The binder covers a patch of a bacterial DNA-directed DNA polymerase where an exposed strand runs beside two helices. The strand offers backbone hydrogen bonds, the helices present largely hydrophobic side chains, and charged residues line the rim.

Target sequence: MSGRKIVHVDMDAFFASVEIRDHPSLRGKPVAVAYHGPRSVVTTASYEARAFGVHSALPLRMALQRCPGLIVVEPRMVVYREVSQQIQQVFHTYTDLVEMMSVDEAFLYLTNPL

Starting nanobody (VHH): QVQLQESGGGLVQAGDSLRLSCAASGRTISDLDMGWFRQAPGKEREFVAASALVTLYVDSVKGRFTISRNNAKNTVYLQMNSLKPEDTAVYYCVAGEDGFLNGVLEPSGYDYWGQGTQVTVSS

Computed backbone of the complex, before any changes:
């Protein structure tokens, strides 16, 4: 009866992944998504940047100290919302039951396994 | 052309950990959707995890398994903690060229498959 599967979606690196997709010259480089400013924090970091200890919520000034080659791009929130909507459309091809829990997390409730 | 070679499978006891590795050649994995499927005896292949535009996990492994990449080594990993007998299966590394999650949960969504590595978890 209950052969239904649930899939967890982790969007922790989502903003950085979108920026790298849209700007292939960023591929393989340490990237942080952050607004410029003296009190700015990193919103998200690429996997390459994480190797230098750059992570979300880290002050941007600290990120630049830890990773001198860090490339900083400003968030494009309209783009991220549009891509998130497109992602949800793709998820709806798998199931009618998509639950967006937060910016960083979603659940897919698959109907029946084949 | 992409070739995928899994390693790290074996026989372990419930509660143990294993790390599967998948070495890719032919192309850089930074351009690819990467994932893991598994097939238990008498069952169909099932989705385990994917590292794509977003990271996805089947519920039965969430919190216990972690997919990760090292792009410099062109290698994908599946860290499997708190293993259960139900995790016993052949694990396949997979790679796809879609880039936007189309077919990400289905075997047909992946163009390249490794030969598989056996993981056996005894009670």
């Amino acid at each position: 009866m209950s052969g239904r599967k649930i899939v967890h979606v982790d969007m922790d690196a989502f903003f950085a992944s979108v920026e790298i997709r849209d700007h292939p010259s960023l591929r393989g480089k340490p990237v942080a998504v952050a607004y410029h400013g003296p009190r700015s924090v990193v919103t998200t970091a690429s996997y390459e940047a994480r190797a230098f200890g750059v992570h979300s919520a880290l002050p941007l000034r600290m990120a630049l100290q830890r990773c001198p080659g860090l490339i900083v791009v400003e968030p494009r929130m309209v783009v991220y919302r549009e891509v998130s909507q497109q992602i949800q459309q793709v998820f709806h091809t798998y199931t009618d039951l998509v639950e967006m829990m937060s910016v960083d997390e979603a659940f897919l409730y698959l109907t029946n396994p084949l | 052309q992409v070739q995928l070679q899994e390693s790290g499978g074996g026989l372990v006891q419930a509660g143990d950990s294993l790390r599967l590795s998948c070495a890719a050649s032919g192309r850089t994995i930074s351009d690819l959707d990467m994932g893991w499927f598994r097939q238990a005896p008498g069952k169909e292949r099932e989705f385990v995890a994917a590292s794509a535009l977003v990271t996805l996990y089947v519920d039965s492994v969430k919190g216990r398994f972690t997919i990760s990449r090292n792009n410099a080594k062109n290698t994908v990993y599946l860290q499997m903690n708190s293993l259960k007998p139900e995790d016993t299966a052949v694990y396949y590394c997979v790679a796809g060229e879609d880039g936007f999650l189309n077919g990400v949960l289905e075997p047909s969504g992946y163009d390249y498959w490794g030969q598989g590595t056996q993981v056996t978890v005894s009670s």

Numbering is sequential along each chain, with no antibody scheme applied. All structures and binding effects here are computed predictions, not measurements.

The binder's CDR2 pairs with the target strand at I6, H8 and D10, while CDR3 lies along the target helix spanning V83 to Y94. CDR1 reaches the target's R27 at the rim. Each variant is made from and compared with the baseline, the best design so far.

## Variant 1: L53->Q

The binder's L53, in CDR2, rests against the target's helical residues F14, S17, V18 and I87. If L53->Q is made, the binder is predicted to bind worse.

Glutamine only grazes F14 and S17, and the binder's framework F47 loses the target's V7. A polar amide probably suits this mostly hydrophobic spot less well than leucine does.

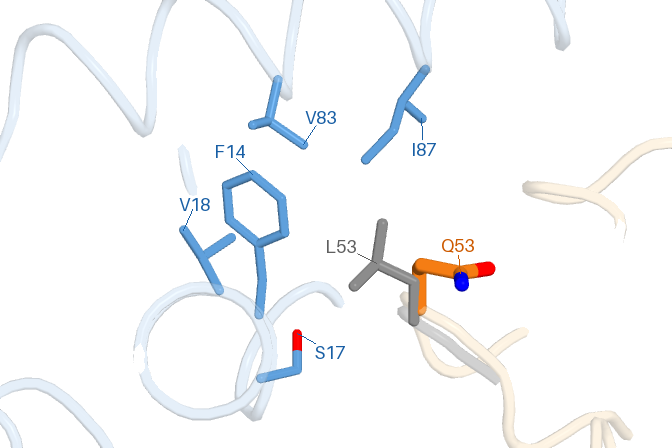
L53->Q near target F14, S17, V18 and I87, with the old side chain gray, the new one orange and target residues blue. Throughout, dashed lines are the polar contacts of just the one model drawn; the description keeps to bonds found in a majority of the models.

## Variant 2: S30->W

The binder's S30, in CDR1, touches the target's loop residue R27. The computed verdict on S30->W is inconsequential.

Tryptophan reaches both R27 and G28, and the binder's T55 picks up a hydrogen bond to the target's Y47. Extra contact at the exposed rim seems to be worth little, and the baseline stays.

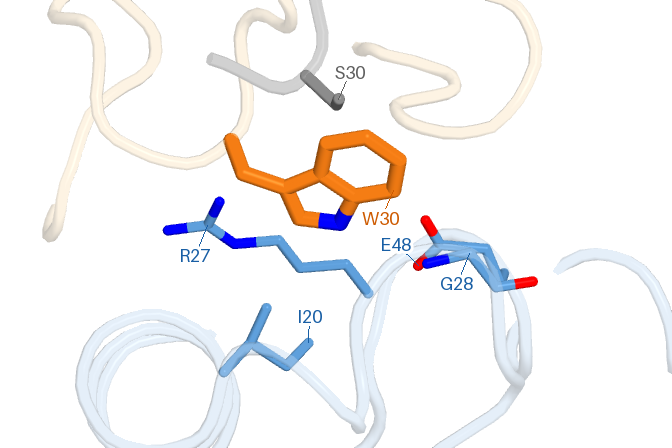
S30->W with target I20, R27, G28 and E48.

## Variant 3: T55->I/G99->D

The binder's T55, in CDR2, pairs backbone to backbone with the target's D10, while G99 in CDR3 has no lasting target contact. With T55->I/G99->D, predicted binding is flat against the baseline.

Isoleucine keeps the backbone bond and leans on the target's D10 and Y47, while D99 finds no steady partner. The binder's L53 loses the target's F14. Small effects could be cancelling, and neither substitution is kept.

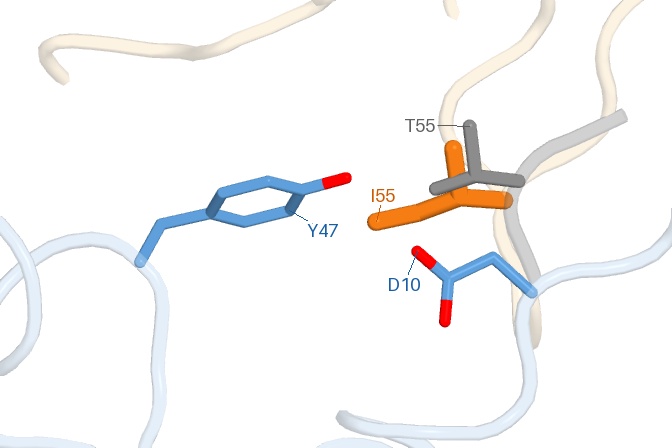
T55->I beside target D10 and Y47.

## Variant 4: S30->R

Here the binder's S30, which touches the target's R27, becomes arginine. For binding to the target, S30->R is predicted to be neutral.

Arginine contacts the target's R27 and G28 and forms a salt bridge with E48, but its positive charge also sits close to that of R27. Attraction and repulsion may offset each other, or this rim position may simply matter little, as tryptophan suggests.

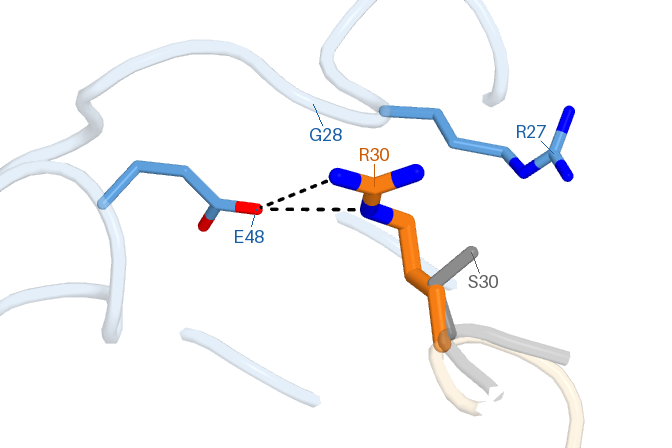
S30->R among target R27, G28 and E48.

## Variant 5: L105->A

The binder's L105, in CDR3, nestles among the target's V7, Y94 and L110. L105->A is evaluated computationally, and the call is strongly unfavorable.

No reliable bound arrangement emerges, so there are no new contacts to describe. Leucine bridges the target's strand and helix, and a methyl group probably leaves that hydrophobic space unfilled.

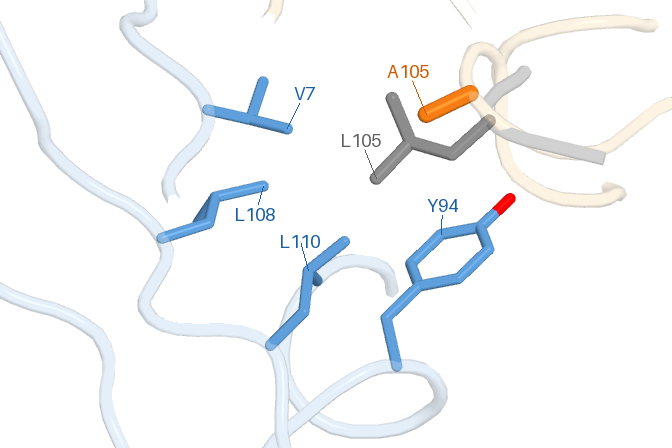
L105->A laid onto the earlier design's pose, with target V7, Y94, L108 and L110.

## Variant 6: L105->W

The same leucine, between the target's V7, Y94 and L110, is now enlarged. When it comes to L105->W, predicted binding gets worse.

Tryptophan contacts the target's F91, Y94, L108 and L110 but gives up V7. The binder's L101 and V104 lose their backbone hydrogen bonds to Y94, suggesting that the ring displaces the loop. Together with alanine, this points to a site that suits a medium-sized side chain.

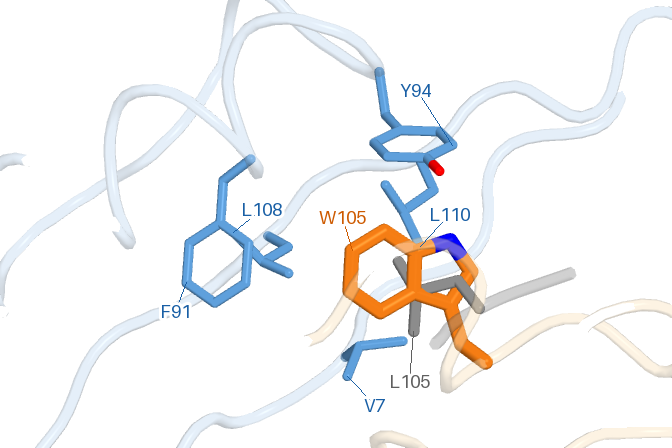
L105->W with target V7, F91, Y94, L108 and L110.

## Variant 7: V54->L/F100->K

The binder's V54, in CDR2, sits against the target's V9, M11 and F14, and F100 in CDR3 lies on V83, Q86, I87 and V90. If V54->L/F100->K is made, the binder is expected to bind far worse.

The complex cannot be modelled with confidence. Leucine may crowd the space around valine, or lysine may sit badly on a mostly hydrophobic helix face. This variant cannot separate the two.

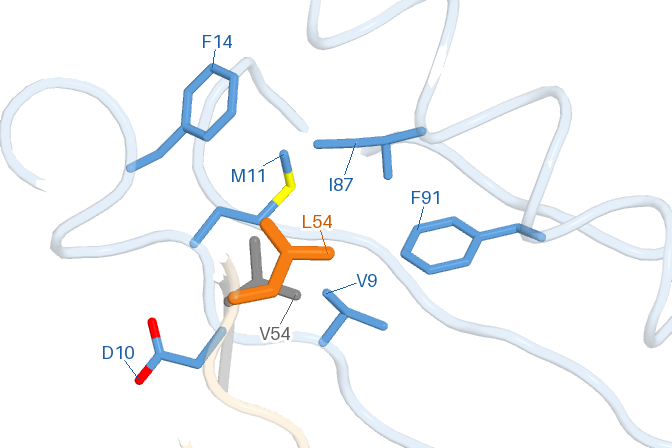
V54->L with target V9, D10, M11, F14, I87 and F91.

## Variant 8: E106->R

The binder's E106, in CDR3, lies against the target's Y94. The predicted verdict on E106->R is beneficial, and it becomes the baseline.

Arginine keeps Y94 and extends to the target's L114, which the binder's L105 now touches too. The binder's T55 also gains a hydrogen bond to the target's Y47. The longer side chain plausibly covers more hydrophobic surface. No salt bridge appears, so the role of the charge reversal is unclear.

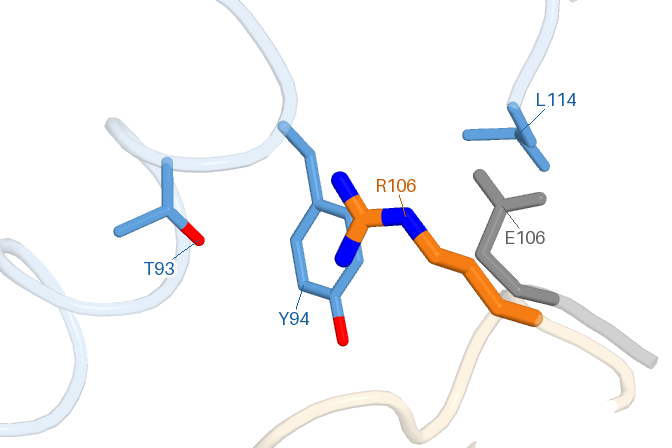
E106->R near target T93, Y94 and L114.

## Variant 9: L56->A

The binder's L56, in CDR2, covers V7 and V9 on the target strand. With L56->A, predicted binding is down against the baseline.

Alanine retains only V9. The binder's L101 loses the target's F91 and T55 loses its bond to Y47, although L53 gains R21. Leucine probably supplies hydrophobic bulk that helps seat both CDR2 and CDR3.

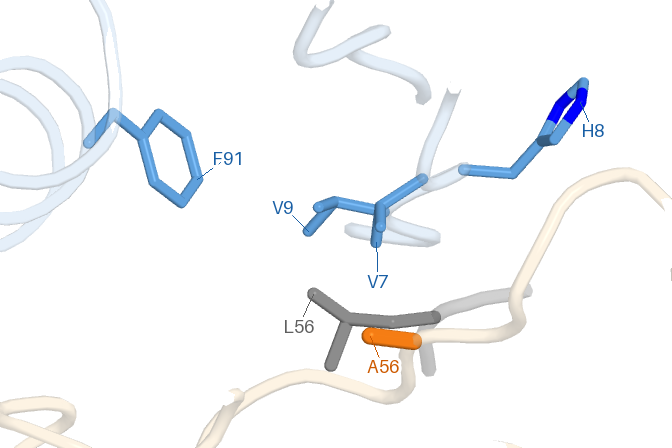
L56->A with target V7, H8, V9 and F91.

## Variant 10: T55->K

The binder's T55 now has both its backbone bond to the target's D10 and a hydrogen bond to Y47. For binding to the target, T55->K is predicted to be beneficial, so it joins E106->R in the baseline.

Lysine keeps the backbone bond and lies against Y47 without hydrogen bonding to it, while the binder's N71 loses its bond to the target's E48. Isoleucine also touches Y47 in a neutral variant, so that contact is an incomplete explanation. A positive charge near the acidic D10 may help, though no salt bridge is seen.

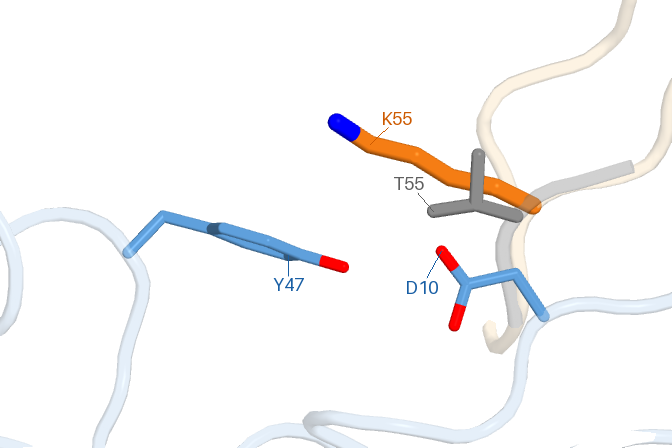
T55->K beside target D10 and Y47.

## Variant 11: V54->H

In this baseline, the binder's V54 contacts the target's V9 and M11. V54->H is assessed on its own, and the computed call is strongly unfavorable.

The prediction yields no trustworthy placement of the binder. Histidine is larger and more polar than valine, and probably fits poorly in a tight hydrophobic spot beside the paired backbones.

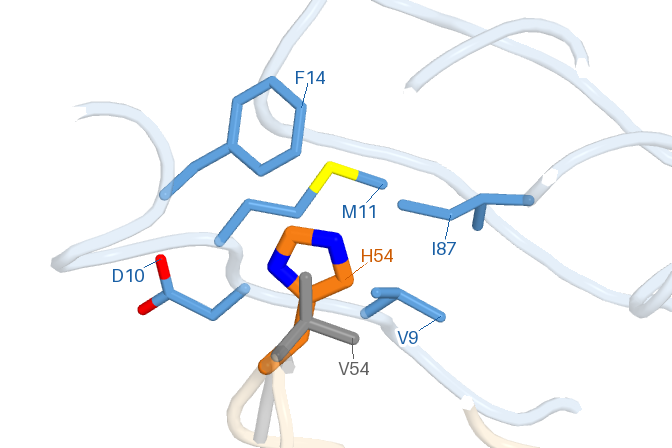
V54->H with target V9, D10, M11, F14 and I87.

## Variant 12: Y57->T

The binder's Y57, in CDR2, pairs through its backbone with the target's H8. As for Y57->T, predicted binding stays about where it is.

Threonine preserves that bond, although the binder's D59 loses its contacts with H8. The pairing apparently needs no aromatic ring here, and the baseline is unchanged.

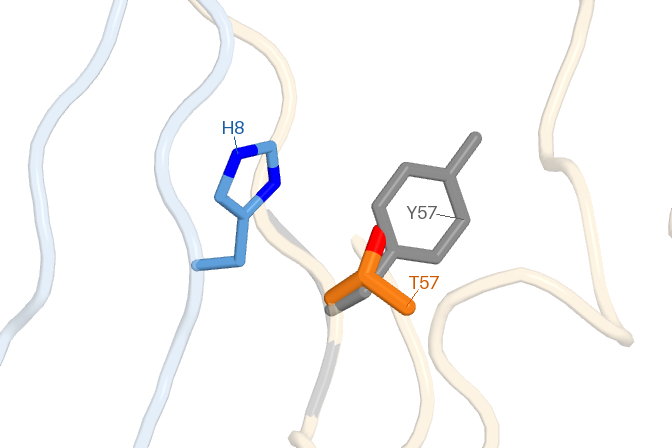
Y57->T next to target H8.

## Variant 13: F100->A

The binder's F100 spreads across V83, Q86, I87 and V90 on the target helix. If F100->A is made, the binder is predicted to bind about equally well.

Alanine only brushes V90, and the binder's N71 regains its bond to the target's E48. The ring seems to contribute less than its broad contact suggests. Phenylalanine stays, but suspicion in variant 7 shifts toward V54->L, although lysine could still do harm that alanine does not.

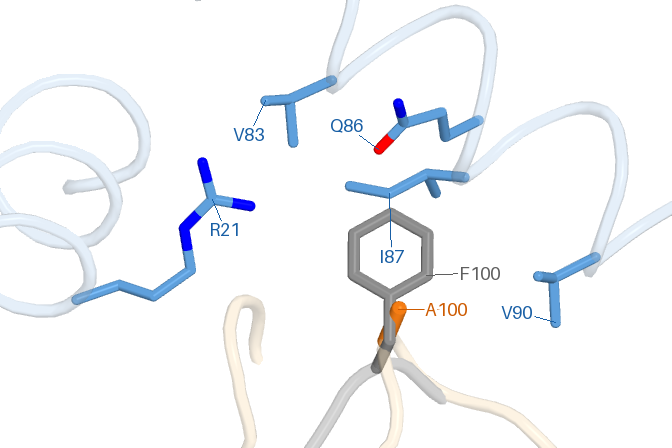
F100->A with target R21, V83, Q86, I87 and V90.

## Variant 14: V54->P/F100->T

The binder's V54 touches the target's V9 and M11, and F100 covers the helix from V83 to V90. The computed verdict on V54->P/F100->T is strongly detrimental.

No dependable complex is obtained. Proline restricts the backbone and lacks an amide hydrogen, which could distort CDR2 where it meets the target strand. Since position 100 tolerates alanine, proline is the likelier cause, but it is not tested alone.

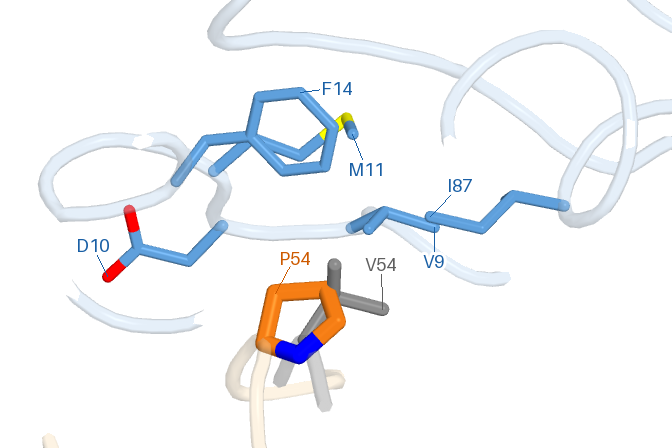
V54->P with target V9, D10, M11, F14 and I87.

## Variant 15: V54->Y

The binder's V54, against the target's V9 and M11, now becomes an aromatic residue. With V54->Y, predicted binding is far down against the baseline.

Tyrosine keeps both neighbors and also reaches the target's F14, I87 and F91, so the contacts alone do not explain the drop. A large ring with a hydroxyl may be forced into space better suited to valine. Every variant that replaces this valine fares badly.

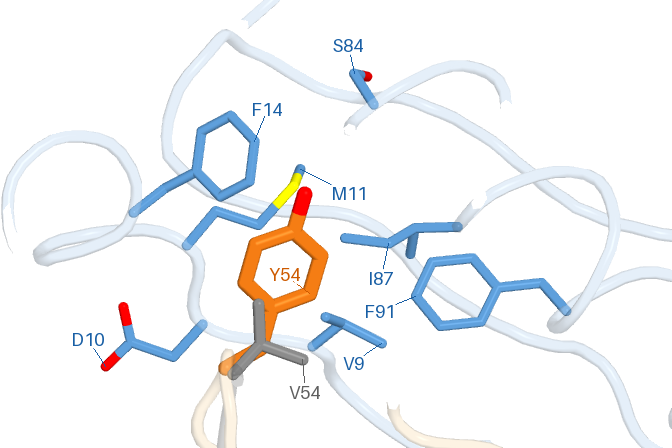
V54->Y among target V9, M11, F14, I87 and F91.

## Variant 16: L56->Q/V104->A

The binder's L56 covers the target's V7 and V9, while V104 in CDR3 makes a backbone hydrogen bond to Y94. For binding to the target, L56->Q/V104->A is predicted to be severely detrimental.

The binder's position on the target becomes uncertain. Glutamine puts a polar group where alanine already suggests a need for hydrophobic bulk. Alanine at 104 could keep the backbone bond yet alter the loop's shape, so both substitutions may contribute.

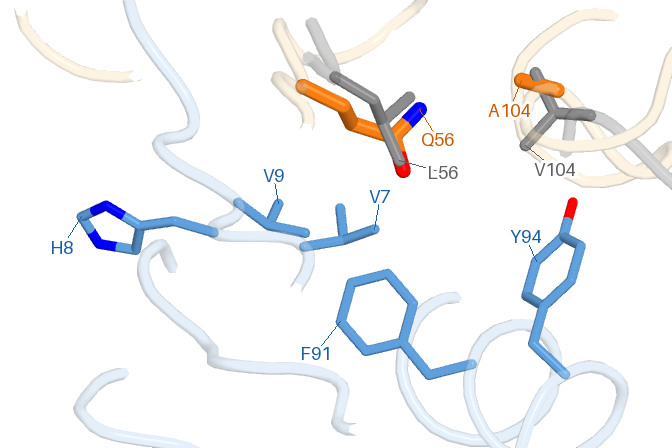
L56->Q/V104->A with target V7, V9, F91 and Y94.

## Variant 17: D59->Q

The binder's D59, in CDR2, pairs with the backbone of the target's I6, touches I6 and H8, and hydrogen bonds to H8. D59->Q is evaluated, and the predicted call is neutral.

Glutamine retains everything except the hydrogen bond to H8. That bond appears dispensable, as variant 12 also suggests, and aspartate stays in the baseline.

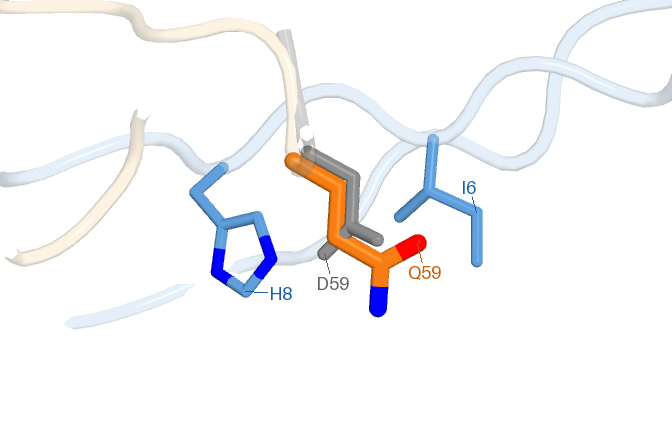
D59->Q beside target I6 and H8.

## Variant 18: Y57->F/N102->K

The binder's Y57 pairs with the backbone of the target's H8, and N102 in CDR3 lightly touches V90 and Y94. With Y57->F/N102->K, predicted binding gets better, and both substitutions enter the baseline.

Phenylalanine keeps the backbone bond, lysine settles against V90, and the binder's N71 regains its bond to the target's E48. Lysine's methylene chain may cover V90 better than asparagine can, but neither substitution is isolated, so the gain belongs to the pair.

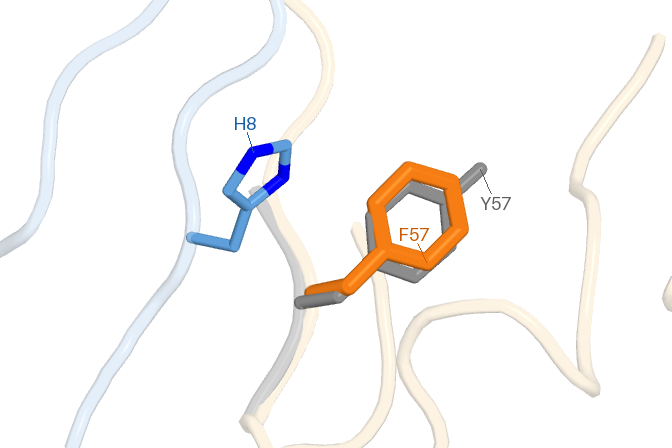
Y57->F next to target H8.

## Variant 19: F100->L

The binder's F100 now contacts the target's R21 as well as V83, Q86, I87 and V90. If F100->L is made, the binder is expected to bind about equally well.

Leucine makes only light contact with R21, Q86 and V90, while the binder's L53 regains the target's F14. As with alanine, losing the ring seems to cost little, and the baseline stands.

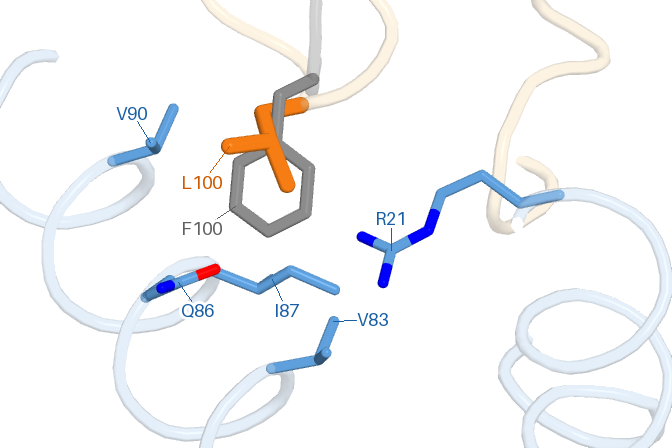
F100->L with target R21, V83, Q86, I87 and V90.

## The resulting design

The best design carries T55->K/Y57->F/N102->K/E106->R. It is predicted to bind far better than the starting nanobody, with a confidently modelled interface.

Final sequence: QVQLQESGGGLVQAGDSLRLSCAASGRTISDLDMGWFRQAPGKEREFVAASALVKLFVDSVKGRFTISRNNAKNTVYLQMNSLKPEDTAVYYCVAGEDGFLKGVLRPSGYDYWGQGTQVTVSS

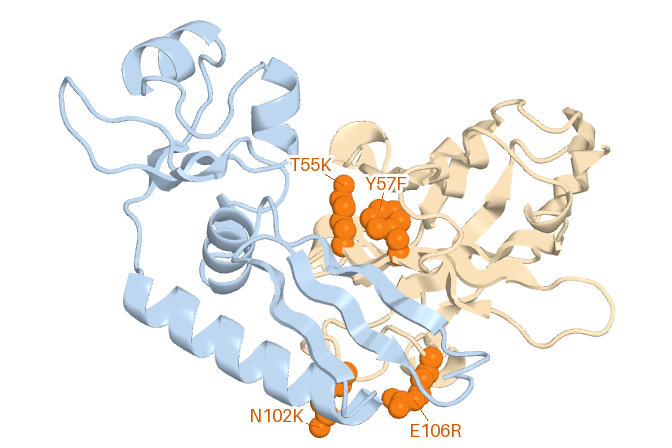
The whole final complex, with the target pale blue, the binder pale orange and side chains that differ from the start as orange spheres.

## What this target wants

The predictions favor a binder whose positions 55, 57 and 59 pair with the target backbone at D10, H8 and I6, and whose CDR3 backbone hydrogen bonds to the target's Y94. Around these bonds, they favor closely fitted aliphatic side chains on the binder: L53 against the target's helices, V54 against V9 and M11, L56 over V7 and V9, and L105 between V7 and Y94.

The predicted gains come from nearby positions: lysine at binder position 55 beside the target's Y47, arginine at 106 beside Y94, and the F57/K102 pair. Each gain introduces a long, basic side chain, but none of these forms a modelled salt bridge, and arginine at 30 brings no benefit, so positive charge alone is not a rule. Binder positions 30, 57, 59 and 100 tolerate the single substitutions tried.

The predictions argue against a polar residue at binder position 53, any of the tested replacements for V54, loss of hydrophobic bulk at 56, and a much smaller or larger side chain at 105. At these positions, a close fit appears to matter more than reaching additional target residues.